Interviewer: The target is an acetyltransferase from Paenibacillus: MIRTFVQKDLQYVIEAHIRIYRNEYNYDHSFAEFITHAVNSFGIKGNHSREMLWIVELDHTASGSIGLTQVNENTAQLRWFLIEPEARGAGWGVKLIEQAILFAKEKDYTSGDPVDQ

The starting minibinder is: MKTMLVILGFDERLKPDKEEIKKIIDSFAKDNFKEVKYYDDDEEEEPEYGYGGVKFRFDIIYDDDKTSAIINLLAKLQNEGLPPLVTLEKLD

The predicted pose of the binder on its target:
Amino acid sequence: MIRTFVQKDLQYVIEAHIRIYRNEYNYDHSFAEFITHAVNSFGIKGNHSREMLWIVELDHTASGSIGLTQVNENTAQLRWFLIEPEARGAGWGVKLIEQAILFAKEKDYTSGDPVDQ
Amino acid sequence: MKTMLVILGFDERLKPDKEEIKKIIDSFAKDNFKEVKYYDDDEEEEPEYGYGGVKFRFDIIYDDDKTSAIINLLAKLQNEGLPPLVTLEKLD
């Protein structure tokens, strides 16, 4: 299932990114420092009515994530997209991206409305 | 007619091939969008941890909701080992 985050999920997202990016992309400690700062900043300073983190939870275990963060009033970024290797191939990545884009549209980052003349 | 501005940034550590990525985007655009308009703006807006190495800035022009097409493009790039930093921007 996909759900919005609770506070403990911040540590899951940090740990999963450090582990998977090290194992699959050979990232090093500088990424660990970067991702730790970014995710904690979202958790502490984020405006969670305009930013959100979603978790894939399978058998009561966090198994994937995606976040949407605000750059400014009209601009958002999709960040922290990850699916645990054992959870891949079941369409969870597509569902996570869909959730984030629908949120971006709902919060008016994508200009789904035509520019009224 | 609707327009969505998309910026895809790729981490240089993933060794992104700009021509290959553009072929992927163009292939999706042919089947899913009325038009994709690329911008030749090379200014680095904020390279977060190497994501400024290869960047694509483009408008997607469409008649109806293309949320699923965009989702599938991003999933395709992820499956190629090229997870982008995705910036979405509301146009004036």
């Amino acid at each position: 299932m996909i759900r919005t985050f609770v506070q403990k999920d911040l540590q899951y997202v940090i740990e999963a990114h450090i582990r998977i990016y090290r194992n699959e992309y050979n990232y090093d400690h500088s990424f660990a420092e970067f991702i730790t700062h970014a995710v904690n900043s979202f958790g502490i300073k984020g405006n969670h009515s305009r930013e959100m983190l979603w978790i894939v939870e399978l058998d009561h275990t966090a198994s994937g994530s995606i976040g949407l963060t605000q750059v400014n009033e009209n601009t958002a970024q999709l960040r922290w997209f990850l699916i645990e290797p054992e959870a891949r191939g079941a369409g969870w990545g597509v569902k996570l991206i869909e959730q984030a884009i629908l949120f971006a549209k709902e919060k008016d980052y994508t200009s789904g409305d035509p520019v009224d003349q | 007619m609707k327009t969505m501005l998309v910026i895809l940034g790729f981490d240089e550590r993933l060794k992104p091939d700009k021509e290959e990525i553009k072929k992927i985007i163009d292939s999706f655009a042919k089947d899913n969008f009325k038009e994709v308009k690329y911008y030749d703006d090379d200014e680095e807006e904020e390279p977060e941890y190497g994501y400024g190495g290869v960047k694509f800035r483009f408008d997607i022009i469409y008649d109806d909701d293309k949320t699923s097409a965009i989702i599938n493009l991003l999933a395709k790039l992820q499956n190629e080992g090229l997870p982008p930093l995705v910036t979405l921007e509301k146009l004036d």

Where do they meet?

Designer: The binder's fourth strand pairs with the target's backbone at Asn74, Ala76 and Leu78. Its second helix lies against the target helix carrying Val94, Ile97, Ile101 and Lys105, and its loops reach the target's Tyr25, Tyr27 and Phe81. All structures and binding effects here are computed, not measured.

Interviewer: Tell me whether changing the binder's arginine 13 to lysine and glutamine 78 to isoleucine affects binding.

Designer: Both are loop residues: Arg13 touches target Tyr27 and forms a salt bridge with Asp28, while Gln78 rests on target Phe81. Predicted binding improves. Both aromatic contacts survive, though the bridge goes. Isoleucine may suit the nonpolar ring better, but neither substitution is tested alone. This mutant becomes the parent, the design that further substitutions build on.

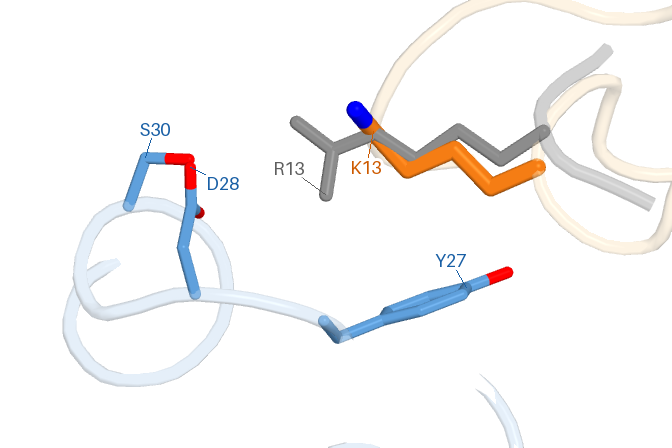
Arginine 13 to lysine near target Tyr27, Asp28 and Ser30, with the old side chain gray, the new orange and target residues blue. Dashes in these pictures mark polar contacts in a single prediction; a bond that most other predictions lack is treated as absent in the text.

Interviewer: Would tyrosine 51 to leucine with leucine 88 to glutamine hurt the binder's grip?

Designer: Loop residue Tyr51 meets target Tyr27, Ser30, Phe31 and Phe34. Leu88, on the pairing strand, bonds to target Ala76 through the backbone and touches Leu78. Yes, predicted binding weakens sharply, with no reliable pose. Losing the ring or putting an amide against a hydrophobic surface could each be responsible.

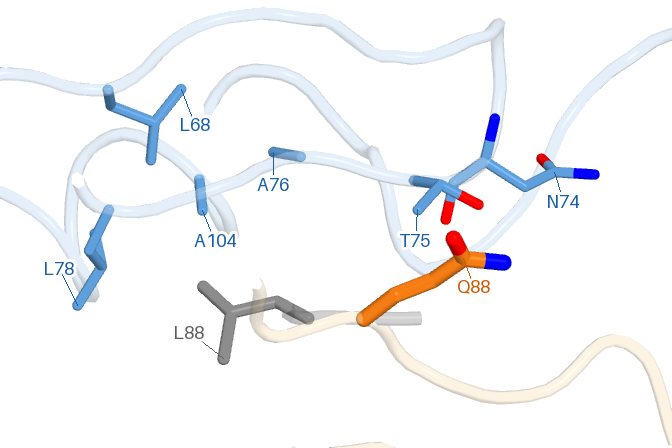
Leucine 88 to glutamine, overlaid on the parent's pose near target Ala76 and Leu78.

Interviewer: Is lysine 2 to glutamate with leucine 74 to aspartate expected to increase affinity?

Designer: Lys2, on the first strand, grazes target Ser111, and helical Leu74 sits against target Ile97. No, a large decrease is expected, and the binder has no convincing placement. Burying a carboxylate beside isoleucine seems costly, though the charge reversal may contribute.

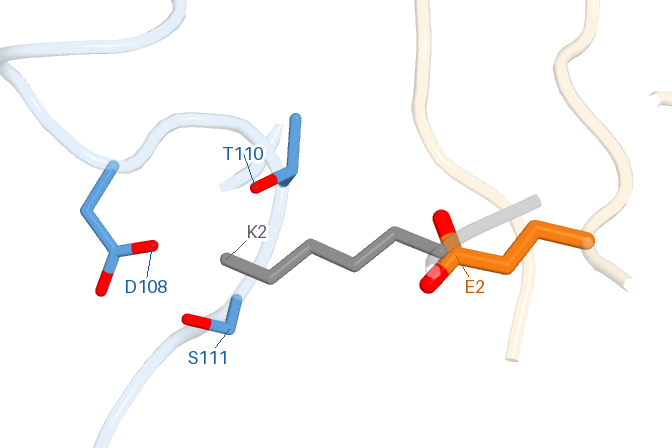
Lysine 2 to glutamate, overlaid on the parent's pose near target Asp108, Thr110 and Ser111.

Interviewer: Tell me whether tyrosine 49 to glutamate with valine 86 to glutamine matters.

Designer: Tyr49 reaches from a loop to target Gln77, while Val86 both pairs with and leans on target Leu78. It seems to: modelled binding is far weaker, without a dependable complex. Either polar replacement might spoil packing along the target's strand.

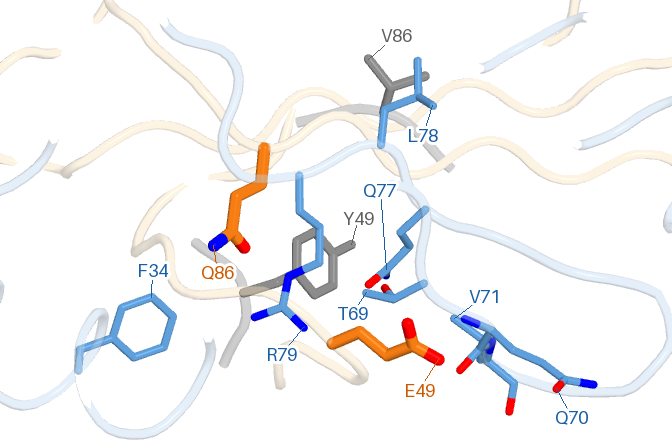
Valine 86 to glutamine and tyrosine 49 to glutamate, overlaid on the parent's pose near target Phe34, Gln77 and Leu78.

Interviewer: Would tyrosine 51 to phenylalanine with isoleucine 71 to glutamine loosen the grip?

Designer: Tyr51 lies on the target's aromatic patch, and helical Ile71 meets target Val94, Ile97 and Glu98. Yes, greatly, in the prediction. Phe51 only brushes target Tyr21 and Tyr27. Gln71 keeps the same neighbours, but its amide may suit the nonpolar ones poorly. The two effects can't be separated.

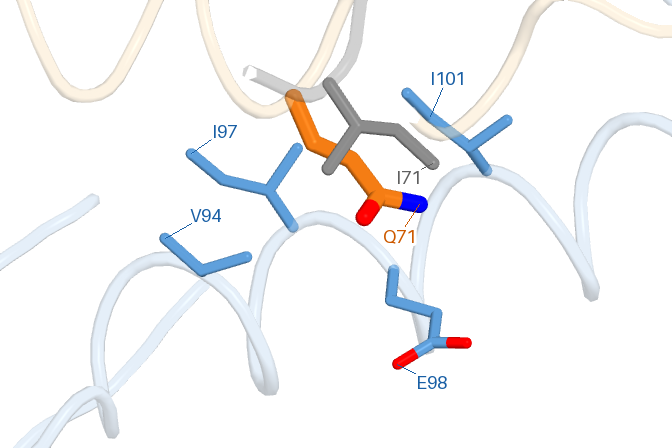
Isoleucine 71 to glutamine beside target Val94, Ile97, Glu98 and Ile101.

Interviewer: Is threonine 67 to serine expected to raise affinity?

Designer: Thr67, in the second helix, lightly touches target Ile101 and Lys105. No, a decrease is expected. Ser67 makes a hydrogen bond to Lys105, so local contacts don't explain it. Farther away, binder Tyr51 loses target Tyr27 and Ser30.

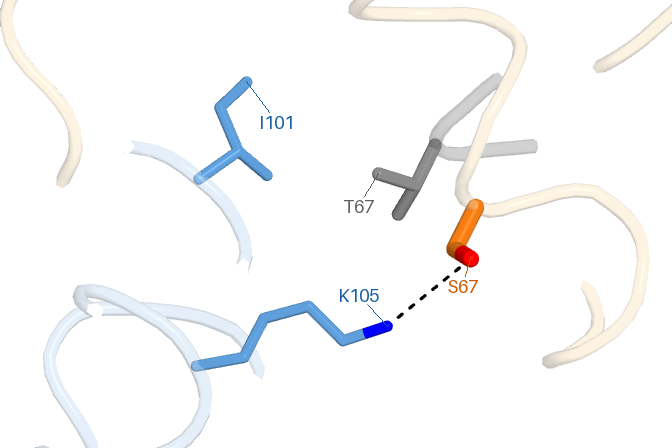
Threonine 67 to serine beside target Ile101 and Lys105.

Interviewer: Tell me whether glutamate 48 to aspartate with lysine 90 to leucine affects binding.

Designer: Loop residue Glu48 skims target Phe34 and Arg79. Lys90, on the pairing strand, bonds to target Asn74 through the backbone and touches Thr110 and Ser111. Predicted binding falls steeply, leaving no trustworthy pose. Leucine may fit those polar surroundings badly, though the shorter acid could also matter.

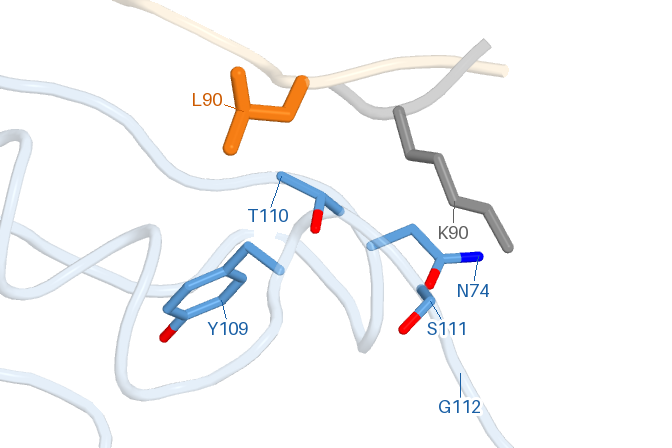
Lysine 90 to leucine, overlaid on the parent's pose near target Asn74, Thr110 and Ser111.

Interviewer: Would threonine 67 to aspartate with leucine 88 to tyrosine hurt?

Designer: Thr67 sits at the edge of target Ile101 and Lys105, and Leu88 against target Leu78. Yes, computed binding is much weaker and the arrangement uncertain. Tyrosine may be too bulky there, or aspartate a poor stand-in for threonine.

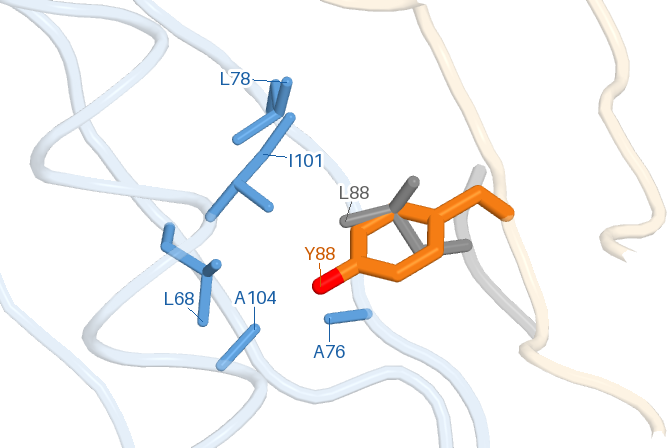
Leucine 88 to tyrosine among target Leu68, Ala76, Leu78 and Ile101.

Interviewer: Should tyrosine 49 to histidine with leucine 88 to glutamate increase affinity?

Designer: The old side chains touch target Gln77 and Leu78, respectively. No, a large drop is expected, again without a credible pose. Amide, aromatic and acidic replacements of Leu88 all fare badly, suggesting a need for leucine's size and oiliness, although each comes with another substitution.

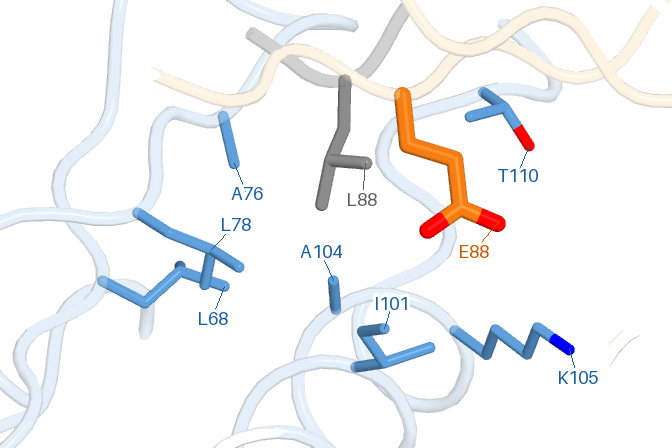
Leucine 88 to glutamate among target Ala76, Leu78, Ile101 and Lys105.

Interviewer: Tell me whether lysine 90 to arginine changes binding.

Designer: Lys90 lies against target Asn74, Thr110 and Ser111. It doesn't appear to: predicted binding is about level. Arg90 keeps the backbone pairing and adds hydrogen bonds and a salt bridge to target Asp108, perhaps offset by binder Tyr51 losing contacts. The parent keeps lysine.

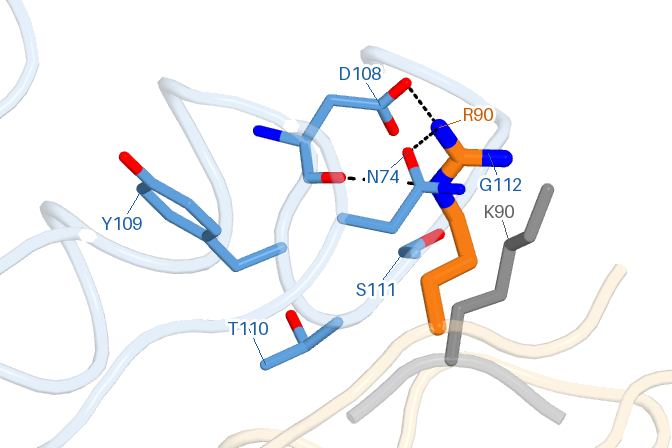
Lysine 90 to arginine near target Asn74, Asp108 and Tyr109.

Interviewer: Would aspartate 11 to proline hurt the grip?

Designer: Asp11 hydrogen-bonds from a loop to target Tyr27. Yes, binding is predicted to weaken. Pro11 scarcely reaches that tyrosine, and its side chain cannot make the bond, which probably accounts for the loss.

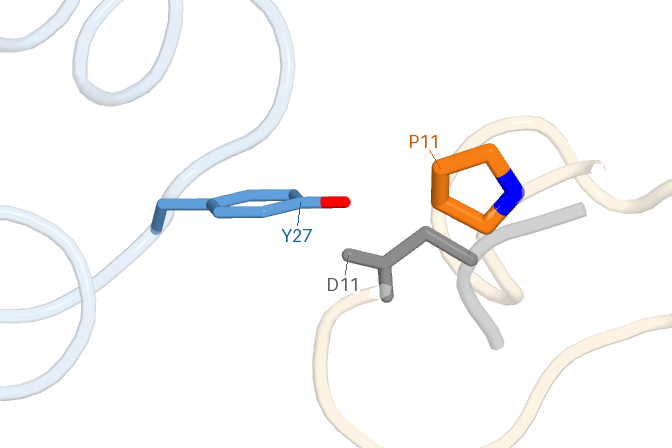
Aspartate 11 to proline beside target Tyr27.

Interviewer: Is leucine 14 to glutamine expected to increase affinity?

Designer: Leu14, in the same loop, rests on target Tyr25. Yes, an increase is expected. Gln14 has no consistent target contact, so the benefit looks indirect. Binder Asp65 gains a salt bridge to target Lys105, binder Glu80 reaches target Phe81, and binder Leu74 trades target Ile97 for Ile101, though binder Leu88 loses target Leu78. This mutant becomes the parent.

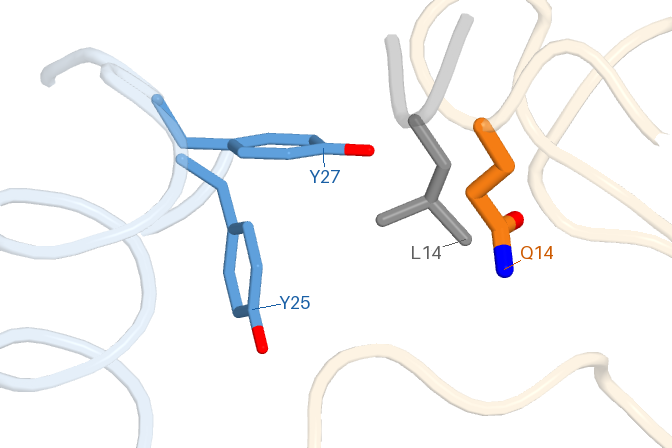
Leucine 14 to glutamine near target Tyr25 and Tyr27.

Interviewer: Tell me whether aspartate 11 to serine with threonine 67 to serine affects this parent.

Designer: Asp11 hydrogen-bonds to target Tyr27, and Thr67 now does so to target Lys105. Modelled binding weakens greatly, with no reliable placement. The smaller serines may loosen either attachment.

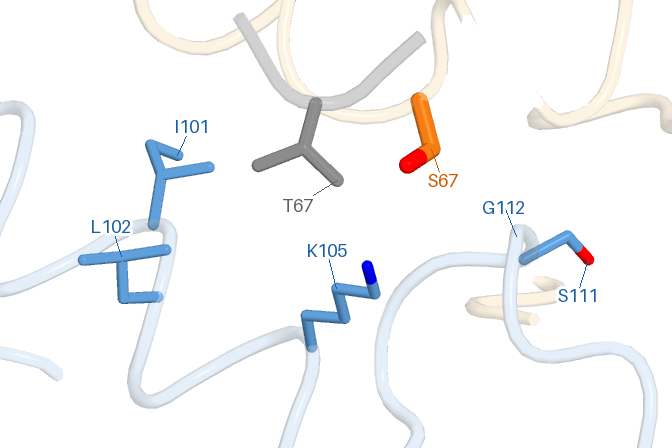
Threonine 67 to serine from the double mutant, overlaid on the parent's pose near target Ile101 and Lys105.

Interviewer: Would threonine 67 to serine alone hurt here?

Designer: Besides its hydrogen bond, Thr67 presses against target Lys105. Yes, predicted binding drops sharply and the pose is uncertain, even with binder Asp11 intact. Serine retains a hydroxyl yet loses in both parents, so threonine's methyl group probably helps packing or local shape.

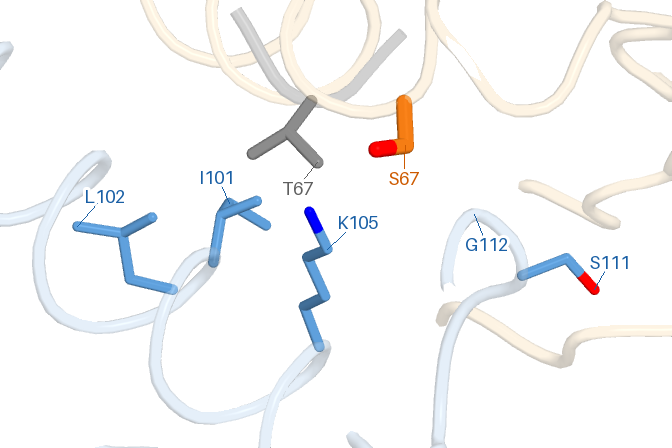
Threonine 67 to serine, overlaid on the parent's pose near target Ile101, Leu102 and Lys105.

Interviewer: Is isoleucine 70 to leucine expected to raise affinity?

Designer: Ile70, in the second helix, just grazes target Ile101. No, a large decrease is expected. Leu70 makes no lasting contact and the binder shifts, separating its Asp65 from target Lys105 and its Glu80 from target Phe81 and Ile83. Isoleucine's branching may help seat the helix.

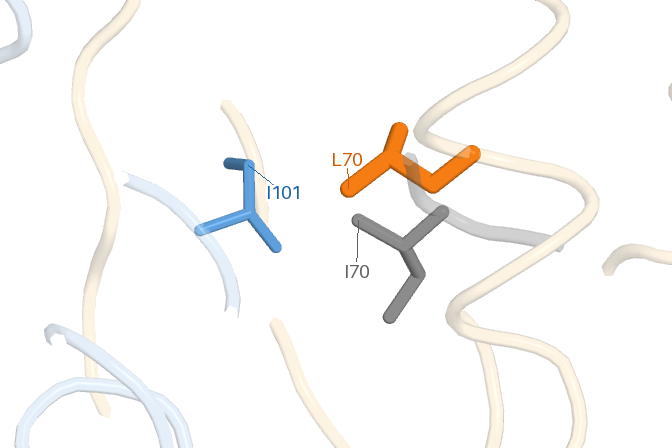
Isoleucine 70 to leucine near target Ile101.

Interviewer: Tell me whether lysine 66 to valine with lysine 90 to arginine affects binding.

Designer: Loop residue Lys66 has no regular target partner, while Lys90 now forms a salt bridge with target Asp108. Predicted binding is far weaker. Arg90 keeps that bridge and Val66 finds no partner, but binder Glu80 loses target Phe81, Ile83 and Arg88. Arginine's earlier neutrality casts suspicion on valine, although the parent differs.

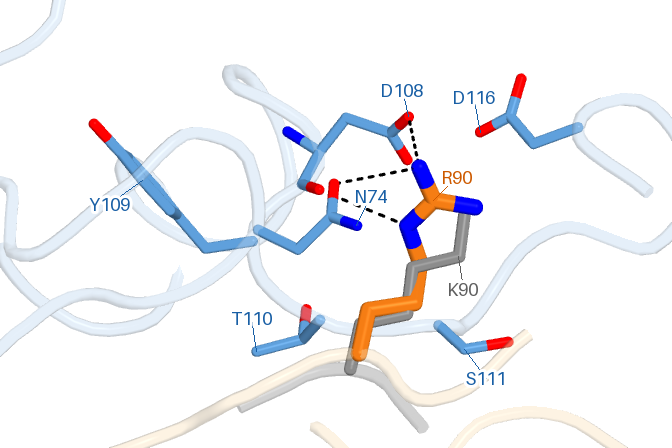
Lysine 90 to arginine near target Asn74, Asp108, Thr110 and Ser111.

Interviewer: Which design is best overall?

Designer: The one carrying arginine 13 to lysine, leucine 14 to glutamine and glutamine 78 to isoleucine. It is predicted to bind far better than the start, with a confidently modelled interface: MKTMLVILGFDEKQKPDKEEIKKIIDSFAKDNFKEVKYYDDDEEEEPEYGYGGVKFRFDIIYDDDKTSAIINLLAKLINEGLPPLVTLEKLD

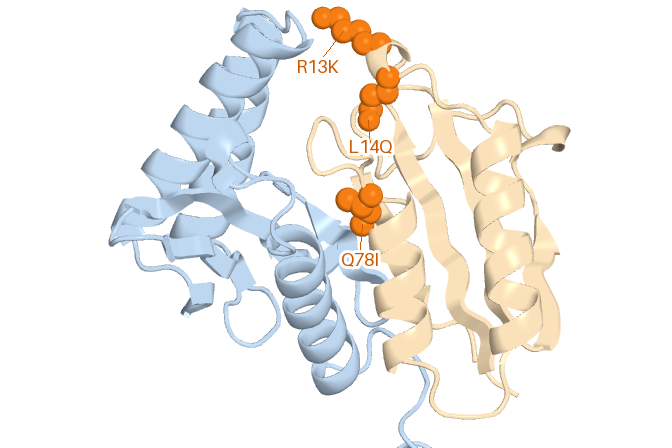
The whole final complex, with the target pale blue, the binder pale orange and side chains differing from the start as orange spheres.

Interviewer: What does this target want from a binder?

Designer: The predictions favor a strand paired with target Asn74, Ala76 and Leu78, carrying nonpolar Val86 and Leu88, with lysine or perhaps arginine at 90 near target Asp108. Against the target's helix, they favor binder Asp65 and Thr67 facing target Lys105, followed by hydrophobic Ile70, Ile71 and Leu74 on the binder. In the binder's loops, they favor Asp11 bonding to target Tyr27, Tyr51 on the aromatic patch, Ile78 and Glu80 by target Phe81, and glutamine over leucine at 14.

They disfavor polar or bulky replacements at the hydrophobic strand and helix positions, though that evidence comes from paired substitutions. Single substitutions argue directly against proline at 11, serine at 67 and leucine at 70, so even a missing methyl group or a moved branch can cost predicted affinity.